# Substitutions in a minibinder against D-aminoacyl-tRNA deacylase

The target was a bacterial D-aminoacyl-tRNA deacylase.

Target sequence: MKAVLQRVNSASLSSNEESVSEIGKGVLAYVGILKGDNEYDLEFIARKISSLRLFSDDNGRLNISPVDVKGEILLVSNFTIGANCRKGNRPSFDSAAEQAEAKRLFELLVEMLKDSGLKVKTGVFGAHMKIDSQADGPVNIFLDSRT

Starting binder sequence: DDDADVVKLIEFVDENGDEIVFLLRRFGDRYALFEFVQDADTGKRRARRYRVRRVEFQDDPNVVIVYLD

This is the structural model for those sequences.
């Protein structure tokens, strides 16, 4: 399971030019599910999203987590990880069983983040989503639950 | 040589075939972060380039922090 986290002053998702979800100061999280991901991968990503020190303390150092500031999370939720775009060959991830498992893991991720005390907003699974955000300082974090 | 300069490449693909790609590249002693978006319906791509101030490789290899300019 892989993620890219961005610190934001605001972020929103829209579909058909209608607002679906929005957050203020918090984290915009792109999450992609790999074939064969399980609850271990989920737990790693959920823990990092909630506890990574992404926000500055009074000394300007990144020492404050999203949980510490009771931040909002906008979870961009309906992605799978592509195999490798540089090879020009993309394996299929579209089996009904794989899609159902991806949806199950995503819904469980949302529950785990809410249980940590975060305000979690999401898009509509399977819908075209347009993302608009205002970055809050220049922090982008790459997470990979696999080594 | 060009492939050796790729530090991270993550491609997100949704059920509609829309793509978002994050590419962290090294250029000598500097880095650049690219974000590519492709609309599945039109095939049009949009790109955003970030100036990277520094990259932090933590003891945990699962986490890479990119500080933008």
């Amino acid at each position: 399971m892989k993620a890219v986290l961005q610190r934001v002053n605001s972020a929103s998702l829209s579909s058909n030019e209608e607002s679906v979800s929005e957050i203020g100061k918090g984290v915009l999280a792109y999450v992609g599910i790999l074939k064969g991901d399980n609850e271990y991968d989920l737990e790693f990503i959920a823990r990092k999203i909630s506890s990574l020190r992404l926000f500055s303390d009074d000394n300007g150092r990144l020492n404050i987590s999203p949980v510490d500031v009771k931040g909002e999370i906008l979870l961009v939720s309906n992605f799978t990880i592509g195999a490798n775009c540089r090879k020009g060959n993309r394996p299929s991830f579209d089996s009904a069983a794989e899609q159902a498992e991806a949806k199950r893991l995503f819904e469980l991720l949302v529950e785990m983040l809410k249980d940590s005390g975060l305000k979690v907003k999401t898009g509509v699974f399977g819908a075209h989503m347009k993302i608009d955000s205002q970055a809050d300082g220049p922090v982008n974090i790459f997470l990979d639950s696999r080594t | 040589d060009d492939d050796a300069d790729v530090v991270k490449l993550i491609e997100f693909v949704d059920e509609n075939g829309d793509e978002i790609v994050f590419l962290l590249r090294r250029f000598g002693d500097r880095y650049a972060l690219f974000e590519f978006v492709q609309d599945a319906d039109t095939g049009k791509r949009r790109a955003r380039r970030y100036r990277v101030r520094r990259v932090e490789f933590q003891d945990d290899p699962n986490v890479v922090i990119v500080y933008l300019d």

All structures and binding outcomes described here came from computational prediction, not from measurement.

## The first strand and the surface around target Phe142

Trial 1 changed binder Lys8 to Ala, Leu9 to Arg and Leu33 to Tyr, which together seemed to favor complex formation in the model. Tyr33, on the third strand, kept leucine's packing against target Asn140 and Phe142 and added a hydrogen bond to Asn140. On the first strand, Ala8 still touched target Phe142, while Arg9 stayed against Arg86 but lost Cys85. The added hydrogen bond may have helped, although no substitution was isolated. This variant became the current lead.

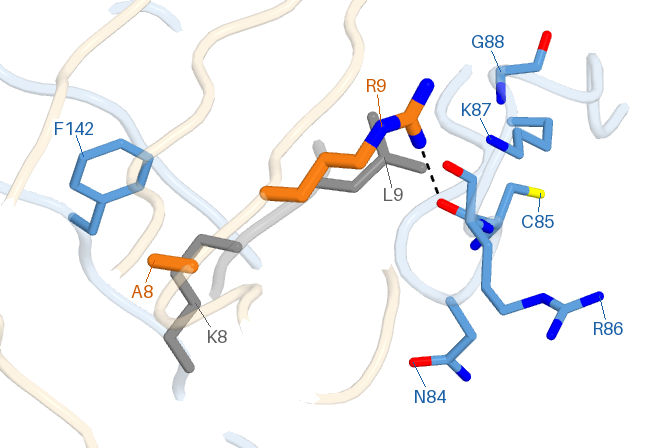
Leu9 to Arg and Lys8 to Ala with target Cys85, Arg86 and Phe142; old side chains are gray, new ones orange and target residues blue. Dashes in these pictures mark polar contacts in a single prediction; the text goes by what most predictions agree on, which may be fewer bonds.

In trial 2, with Ile10 to Ala, predicted binding improved. Isoleucine had touched target Lys2, Val4 and Phe142, and alanine retained only Phe142. However, binder Arg9 gained a backbone hydrogen bond to target Lys2, and Glu15 met target Gly126. The smaller side chain probably let the strand settle closer, and it was carried forward.

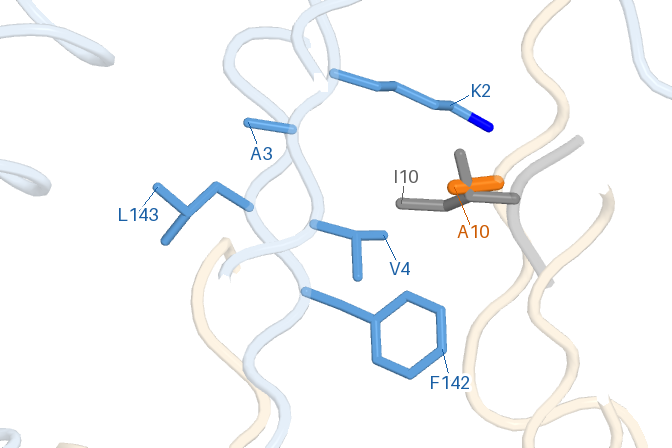
Ile10 to Ala with target Lys2, Val4 and Phe142.

## Contacts with target Arg90 and the central sheet

For trial 3, combining Glu19 to Thr, Gln38 to Thr and Val64 to Ala, the model indicated essentially unaltered binding. The threonines gave up Glu19's salt bridge and Gln38's hydrogen bond to target Arg90, suggesting that these links were dispensable. Ala64 preserved the backbone pairing with target Phe142, which needs no particular side chain. The current lead was retained.

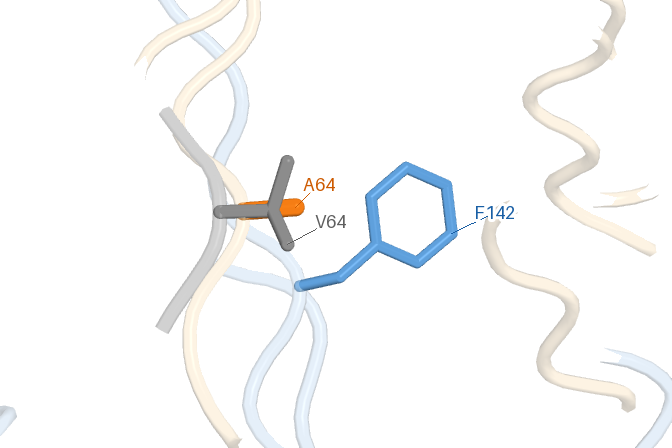
Val64 to Ala with target Phe142.

Trial 4 changed Leu24 to Gln, and binding was expected to be far weaker than the current lead's. This second-strand position still touched target Phe142, but binder Arg9 lost its hydrogen bond to target Lys2. A long side chain ending in a polar amide may have been poorly accommodated beside the aromatic ring. Leu24 was kept.

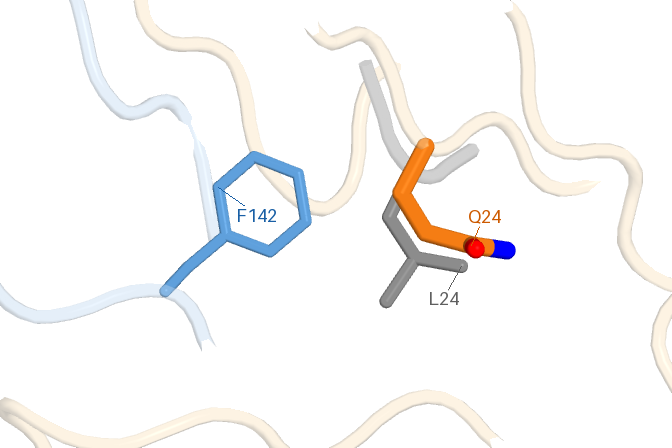
Leu24 to Gln with target Phe142.

Trial 5 evaluated Phe12 to Leu with Phe22 to Leu, and this binder was predicted to bind more weakly. Phe12 had covered target Lys2 to Val4, Tyr30 to Gly32, and Asn78, whereas leucine reached only Tyr30. Position 22 kept target Phe142 but lost Val4 and Tyr30. Binder Arg9 and Val13 also lost backbone hydrogen bonds. The leucines were probably too small to fill this hydrophobic surface, and both phenylalanines stayed.

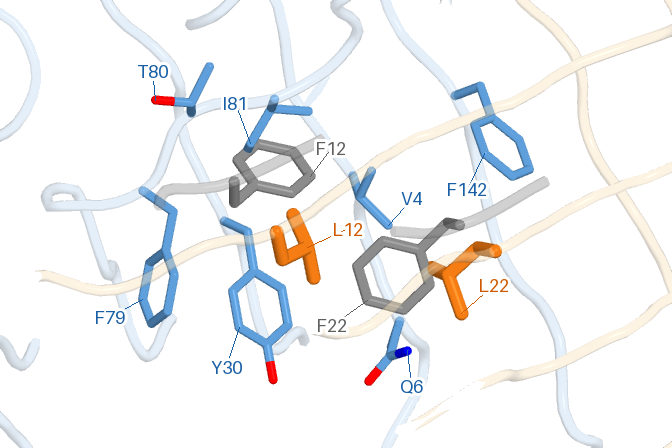
Phe12 to Leu and Phe22 to Leu with target Val4, Tyr30, Phe79 and Phe142.

In trial 6, Leu23 to Met appeared to leave modelled complex formation unaffected. Either residue only grazed target Phe142. Side chains alternate along a strand, so position 23 probably faced away from the surface used by its neighbors. The substitution was not adopted.

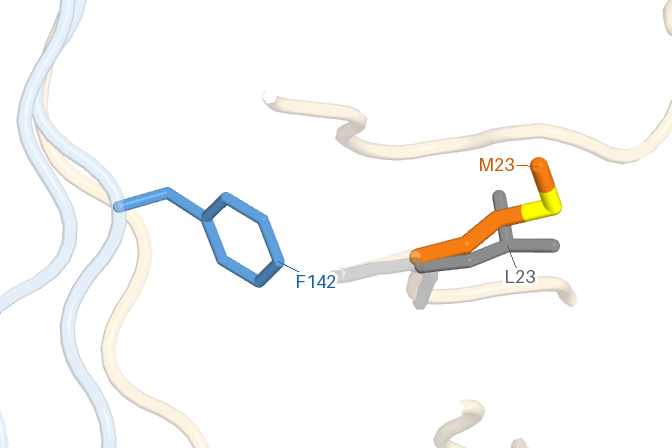
Leu23 to Met with target Phe142.

## The sixth strand and nearby loop

With Glu35 to Leu and Val63 to Met in trial 7, predicted binding worsened sharply. The model could not place the variant reliably, so its contacts were unknown. Val63, on the sixth strand, had nestled against target Lys48, Leu52 and Leu143, while Glu35 had lain at the edge of target Gln6. Methionine may have crowded the valine's site, or leucine may have been unsuited to a polar neighbor. Both were discarded.

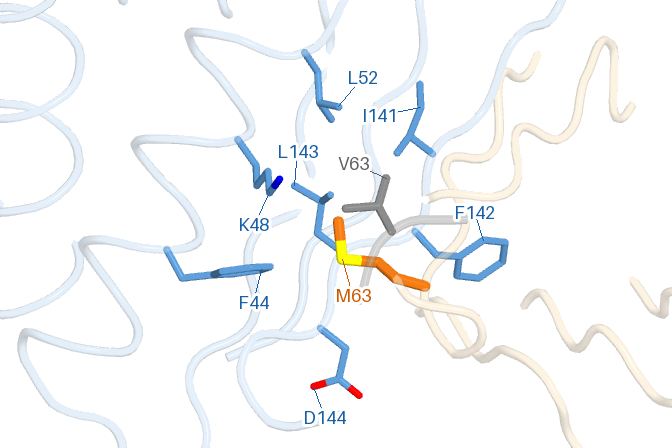
Val63 to Met, laid onto the earlier design's pose, with target Lys48, Leu52 and Leu143.

The prediction for trial 8, Pro61 to Leu, was little change in binding. Both loop residues merely brushed target Thr147. The salt bridge to target Lys48 passed from binder Asp60 to Asp59, and binder Asn62 lost its packing on target Asp144. The loop apparently absorbed this rearrangement, and Pro61 remained.

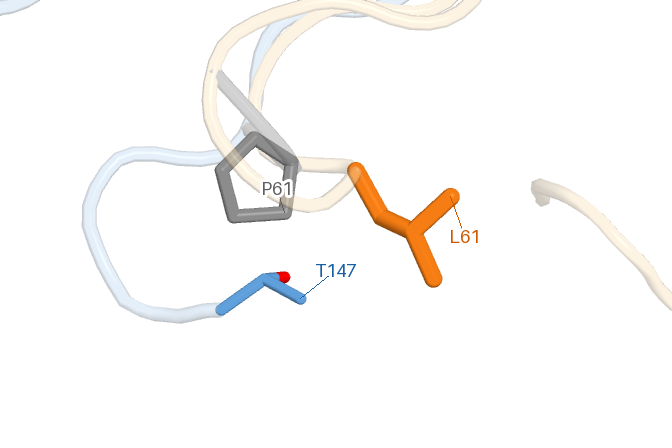
Pro61 to Leu with target Thr147.

Trial 9 combined Asp1 to Gly with Asp60 to Val, and binding was expected to be stronger than the current lead's. Position 1 had no stable target contact before or after, and Val60 had none either. Binder Asp59 took over the bridge to target Lys48, Asn62 exchanged packing on target Asp144 for a hydrogen bond to the Arg146 backbone, and Val64 gained packing on target Phe142. The benefit was probably indirect, and the Asp59 bridge alone did not explain it, having also appeared in trial 8. Both substitutions entered the current lead.

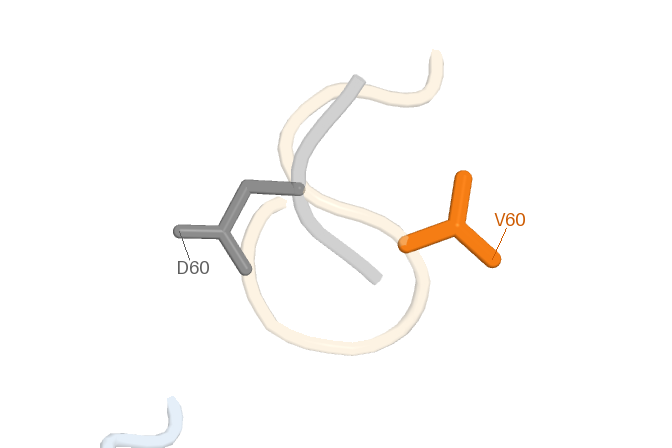
Asp60 to Val, with the old binder laid onto the new pose and no target residue near enough to draw.

## Contacts near target His128, Tyr30 and Asn140

Trial 10 tested Asp18 to Pro with Leu24 to Met, giving a binder predicted to bind far more weakly. Proline removed Asp18's hydrogen bond and packing with target His128, and Met24 only skimmed target Phe142. Binder Val13 also lost its backbone pairing with target Phe79. Proline, which lacks a backbone NH, may have distorted the neighboring turn, but the methionine could also have contributed. Neither was kept.

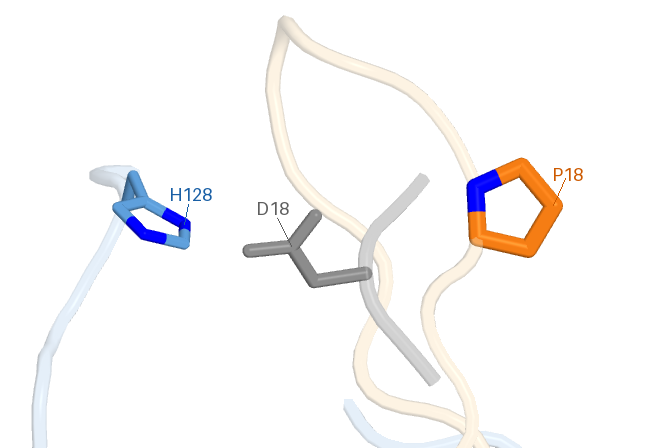
Asp18 to Pro with target His128.

In trial 11, Phe22 to Trp, Tyr33 to Leu and Lys44 to Glu seemed to strongly disfavor complex formation, and the model found no dependable binding arrangement. Binder Lys44 had made no lasting target contact. Tryptophan may have been too bulky between target Val4, Tyr30 and Phe142. Leu33 could not hydrogen-bond to target Asn140, but the starting design had docked with that leucine, so it was unlikely to be the sole cause. The current lead stood.

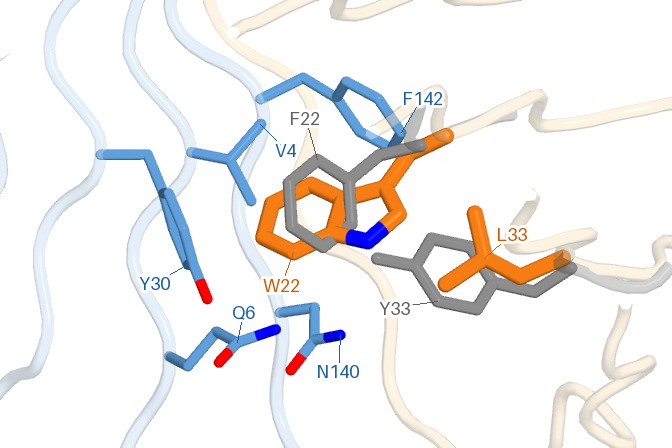
Phe22 to Trp and Tyr33 to Leu, laid onto the earlier design's pose, with target Val4, Tyr30, Asn140 and Phe142.

With Glu15 to Leu and Tyr33 to Asp in trial 12, computed binding worsened greatly, again without a trustworthy placement. Loop residue Glu15 had paired with the backbone of target Gly126 and rested against Gly126 and Ala127. Asp33 replaced a ring with a short, charged group, probably a poor partner for target Phe142. The effects could not be separated, and both were dropped.

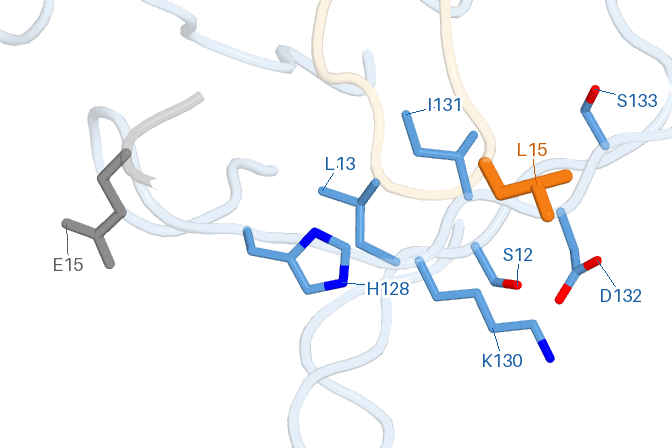
Glu15 to Leu, laid onto the earlier design's pose, with target Leu13, His128 and Ile131.

For trial 13, combining Arg9 to Tyr, Ile20 to Trp and Tyr33 to Thr, the model indicated severely impaired binding. Tyr9 lost the backbone hydrogen bond to target Lys2. Thr33 scarcely reached target Asn140 and Phe142, presumably because it was too short. Trp20 kept target Tyr30 and added Ile131, but binder Asp14 lost its hydrogen bond to target His128. None was carried forward.

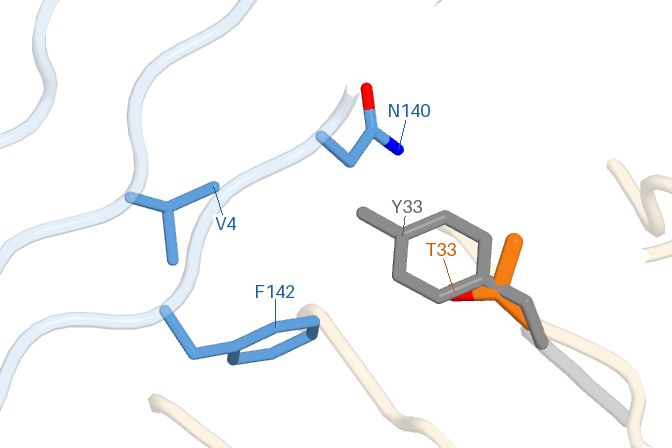
Tyr33 to Thr with target Val4, Asn140 and Phe142.

## Target Phe142, Gln6 and the binder's N-terminus

Trial 14 changed Leu24 to Thr, and binding was expected to be on par with the current lead's. Threonine still packed against target Phe142, although binder Ala10 lost that contact and Glu11 lost target Ile81. Compared with Gln24, this suggested that some polarity was tolerable in a compact, branched side chain. Leu24 remained.

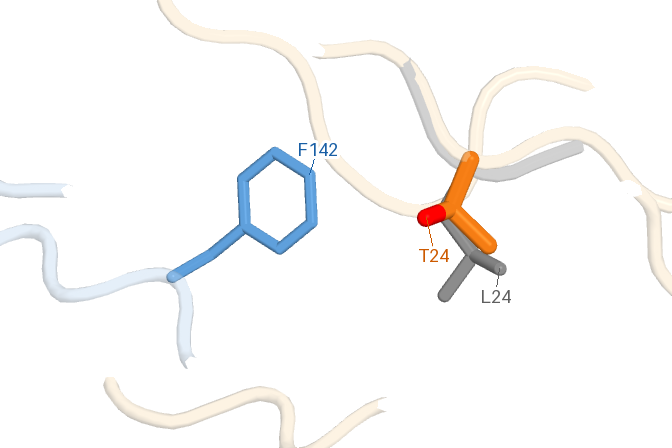
Leu24 to Thr with target Phe142.

Trial 15 evaluated Leu24 to Tyr with Glu35 to Leu, and the binder was predicted to bind much more weakly, with no credible docked structure. Tyrosine may have been too large beside target Phe142, and leucine could not make the hydrogen bond that Glu35 now formed with target Gln6. Leu35 had also featured in trial 7, making it suspect, although it was never tested alone. Both were rejected.

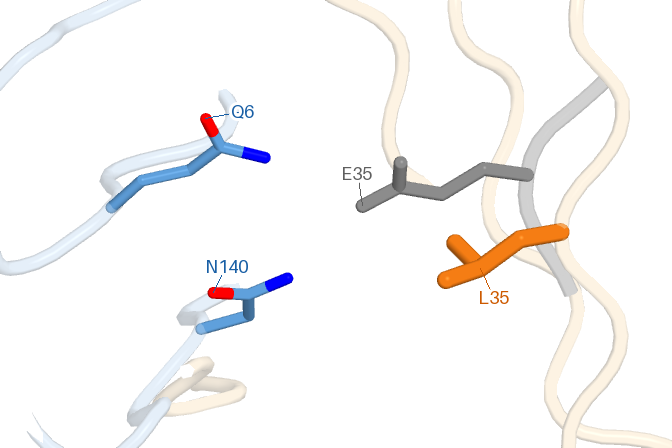
Glu35 to Leu, laid onto the earlier design's pose, with target Gln6 and Asn140.

In trial 16, Ala4 to Lys seemed to leave predicted complex formation unaffected. Neither residue held a target contact from this N-terminal loop, which probably explained the tolerance, although binder Glu11 lost its packing on target Ile81. The current lead was unchanged.

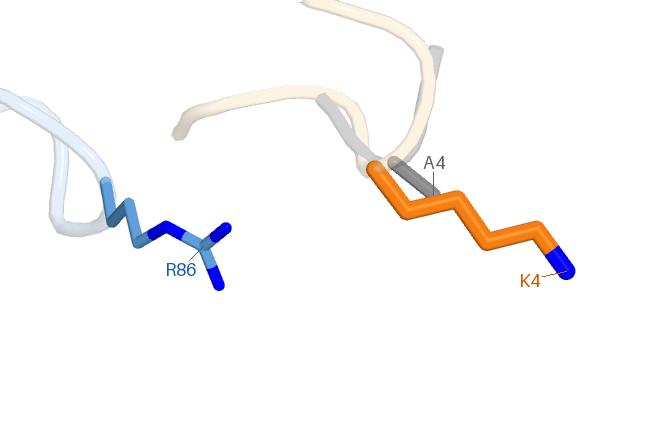
Ala4 to Lys with target Arg86.

## The overall interface

The best design came from trial 9 and carried Asp1 to Gly, Lys8 to Ala, Leu9 to Arg, Ile10 to Ala, Leu33 to Tyr and Asp60 to Val. It was predicted to bind far better than the starting design, with a confidently modelled interface.

Final binder sequence: GDDADVVARAEFVDENGDEIVFLLRRFGDRYAYFEFVQDADTGKRRARRYRVRRVEFQDVPNVVIVYLD

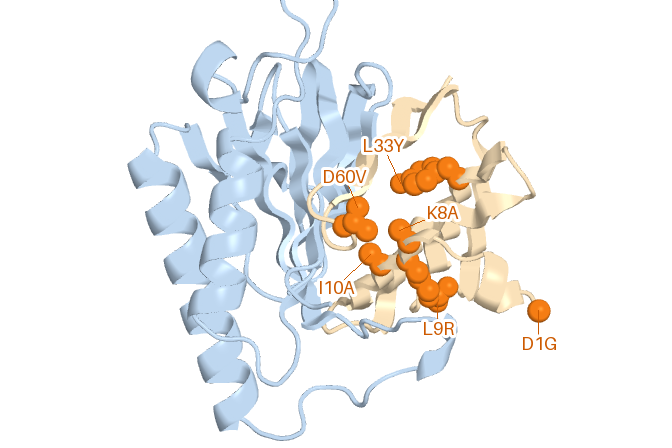
The final complex, with the target in pale blue, the binder in pale orange and side chains that differ from the start as orange spheres.

The predictions favored a binder that paired backbones with the target on both sides of a hydrophobic core. Binder Val13 and Glu15 bonded to target Phe79 and Gly126, while Asn62, Val64, Val66 and Leu68 ran along target Asp144 to Pro138. Between these, the favored residues were phenylalanines at binder positions 12 and 22, alanine at 10, a compact leucine or threonine at 24, and tyrosine at 33 to span target Asn140 and Phe142. Binder Val63 sat against target Leu52 and Leu143, and acidic residues at binder positions 18, 35 and 59 met target His128, Gln6 and Lys48.

The predictions argued against glutamine at 24 and against shrinking both phenylalanines. On evidence from combined substitutions only, they also disfavored proline at 18, tryptophan at 22, methionine or tyrosine at 24, short polar residues at 33, leucine at 35 and methionine at 63. Binder positions 4, 23 and 61, and the side chains contacting target Arg90, appeared to tolerate change.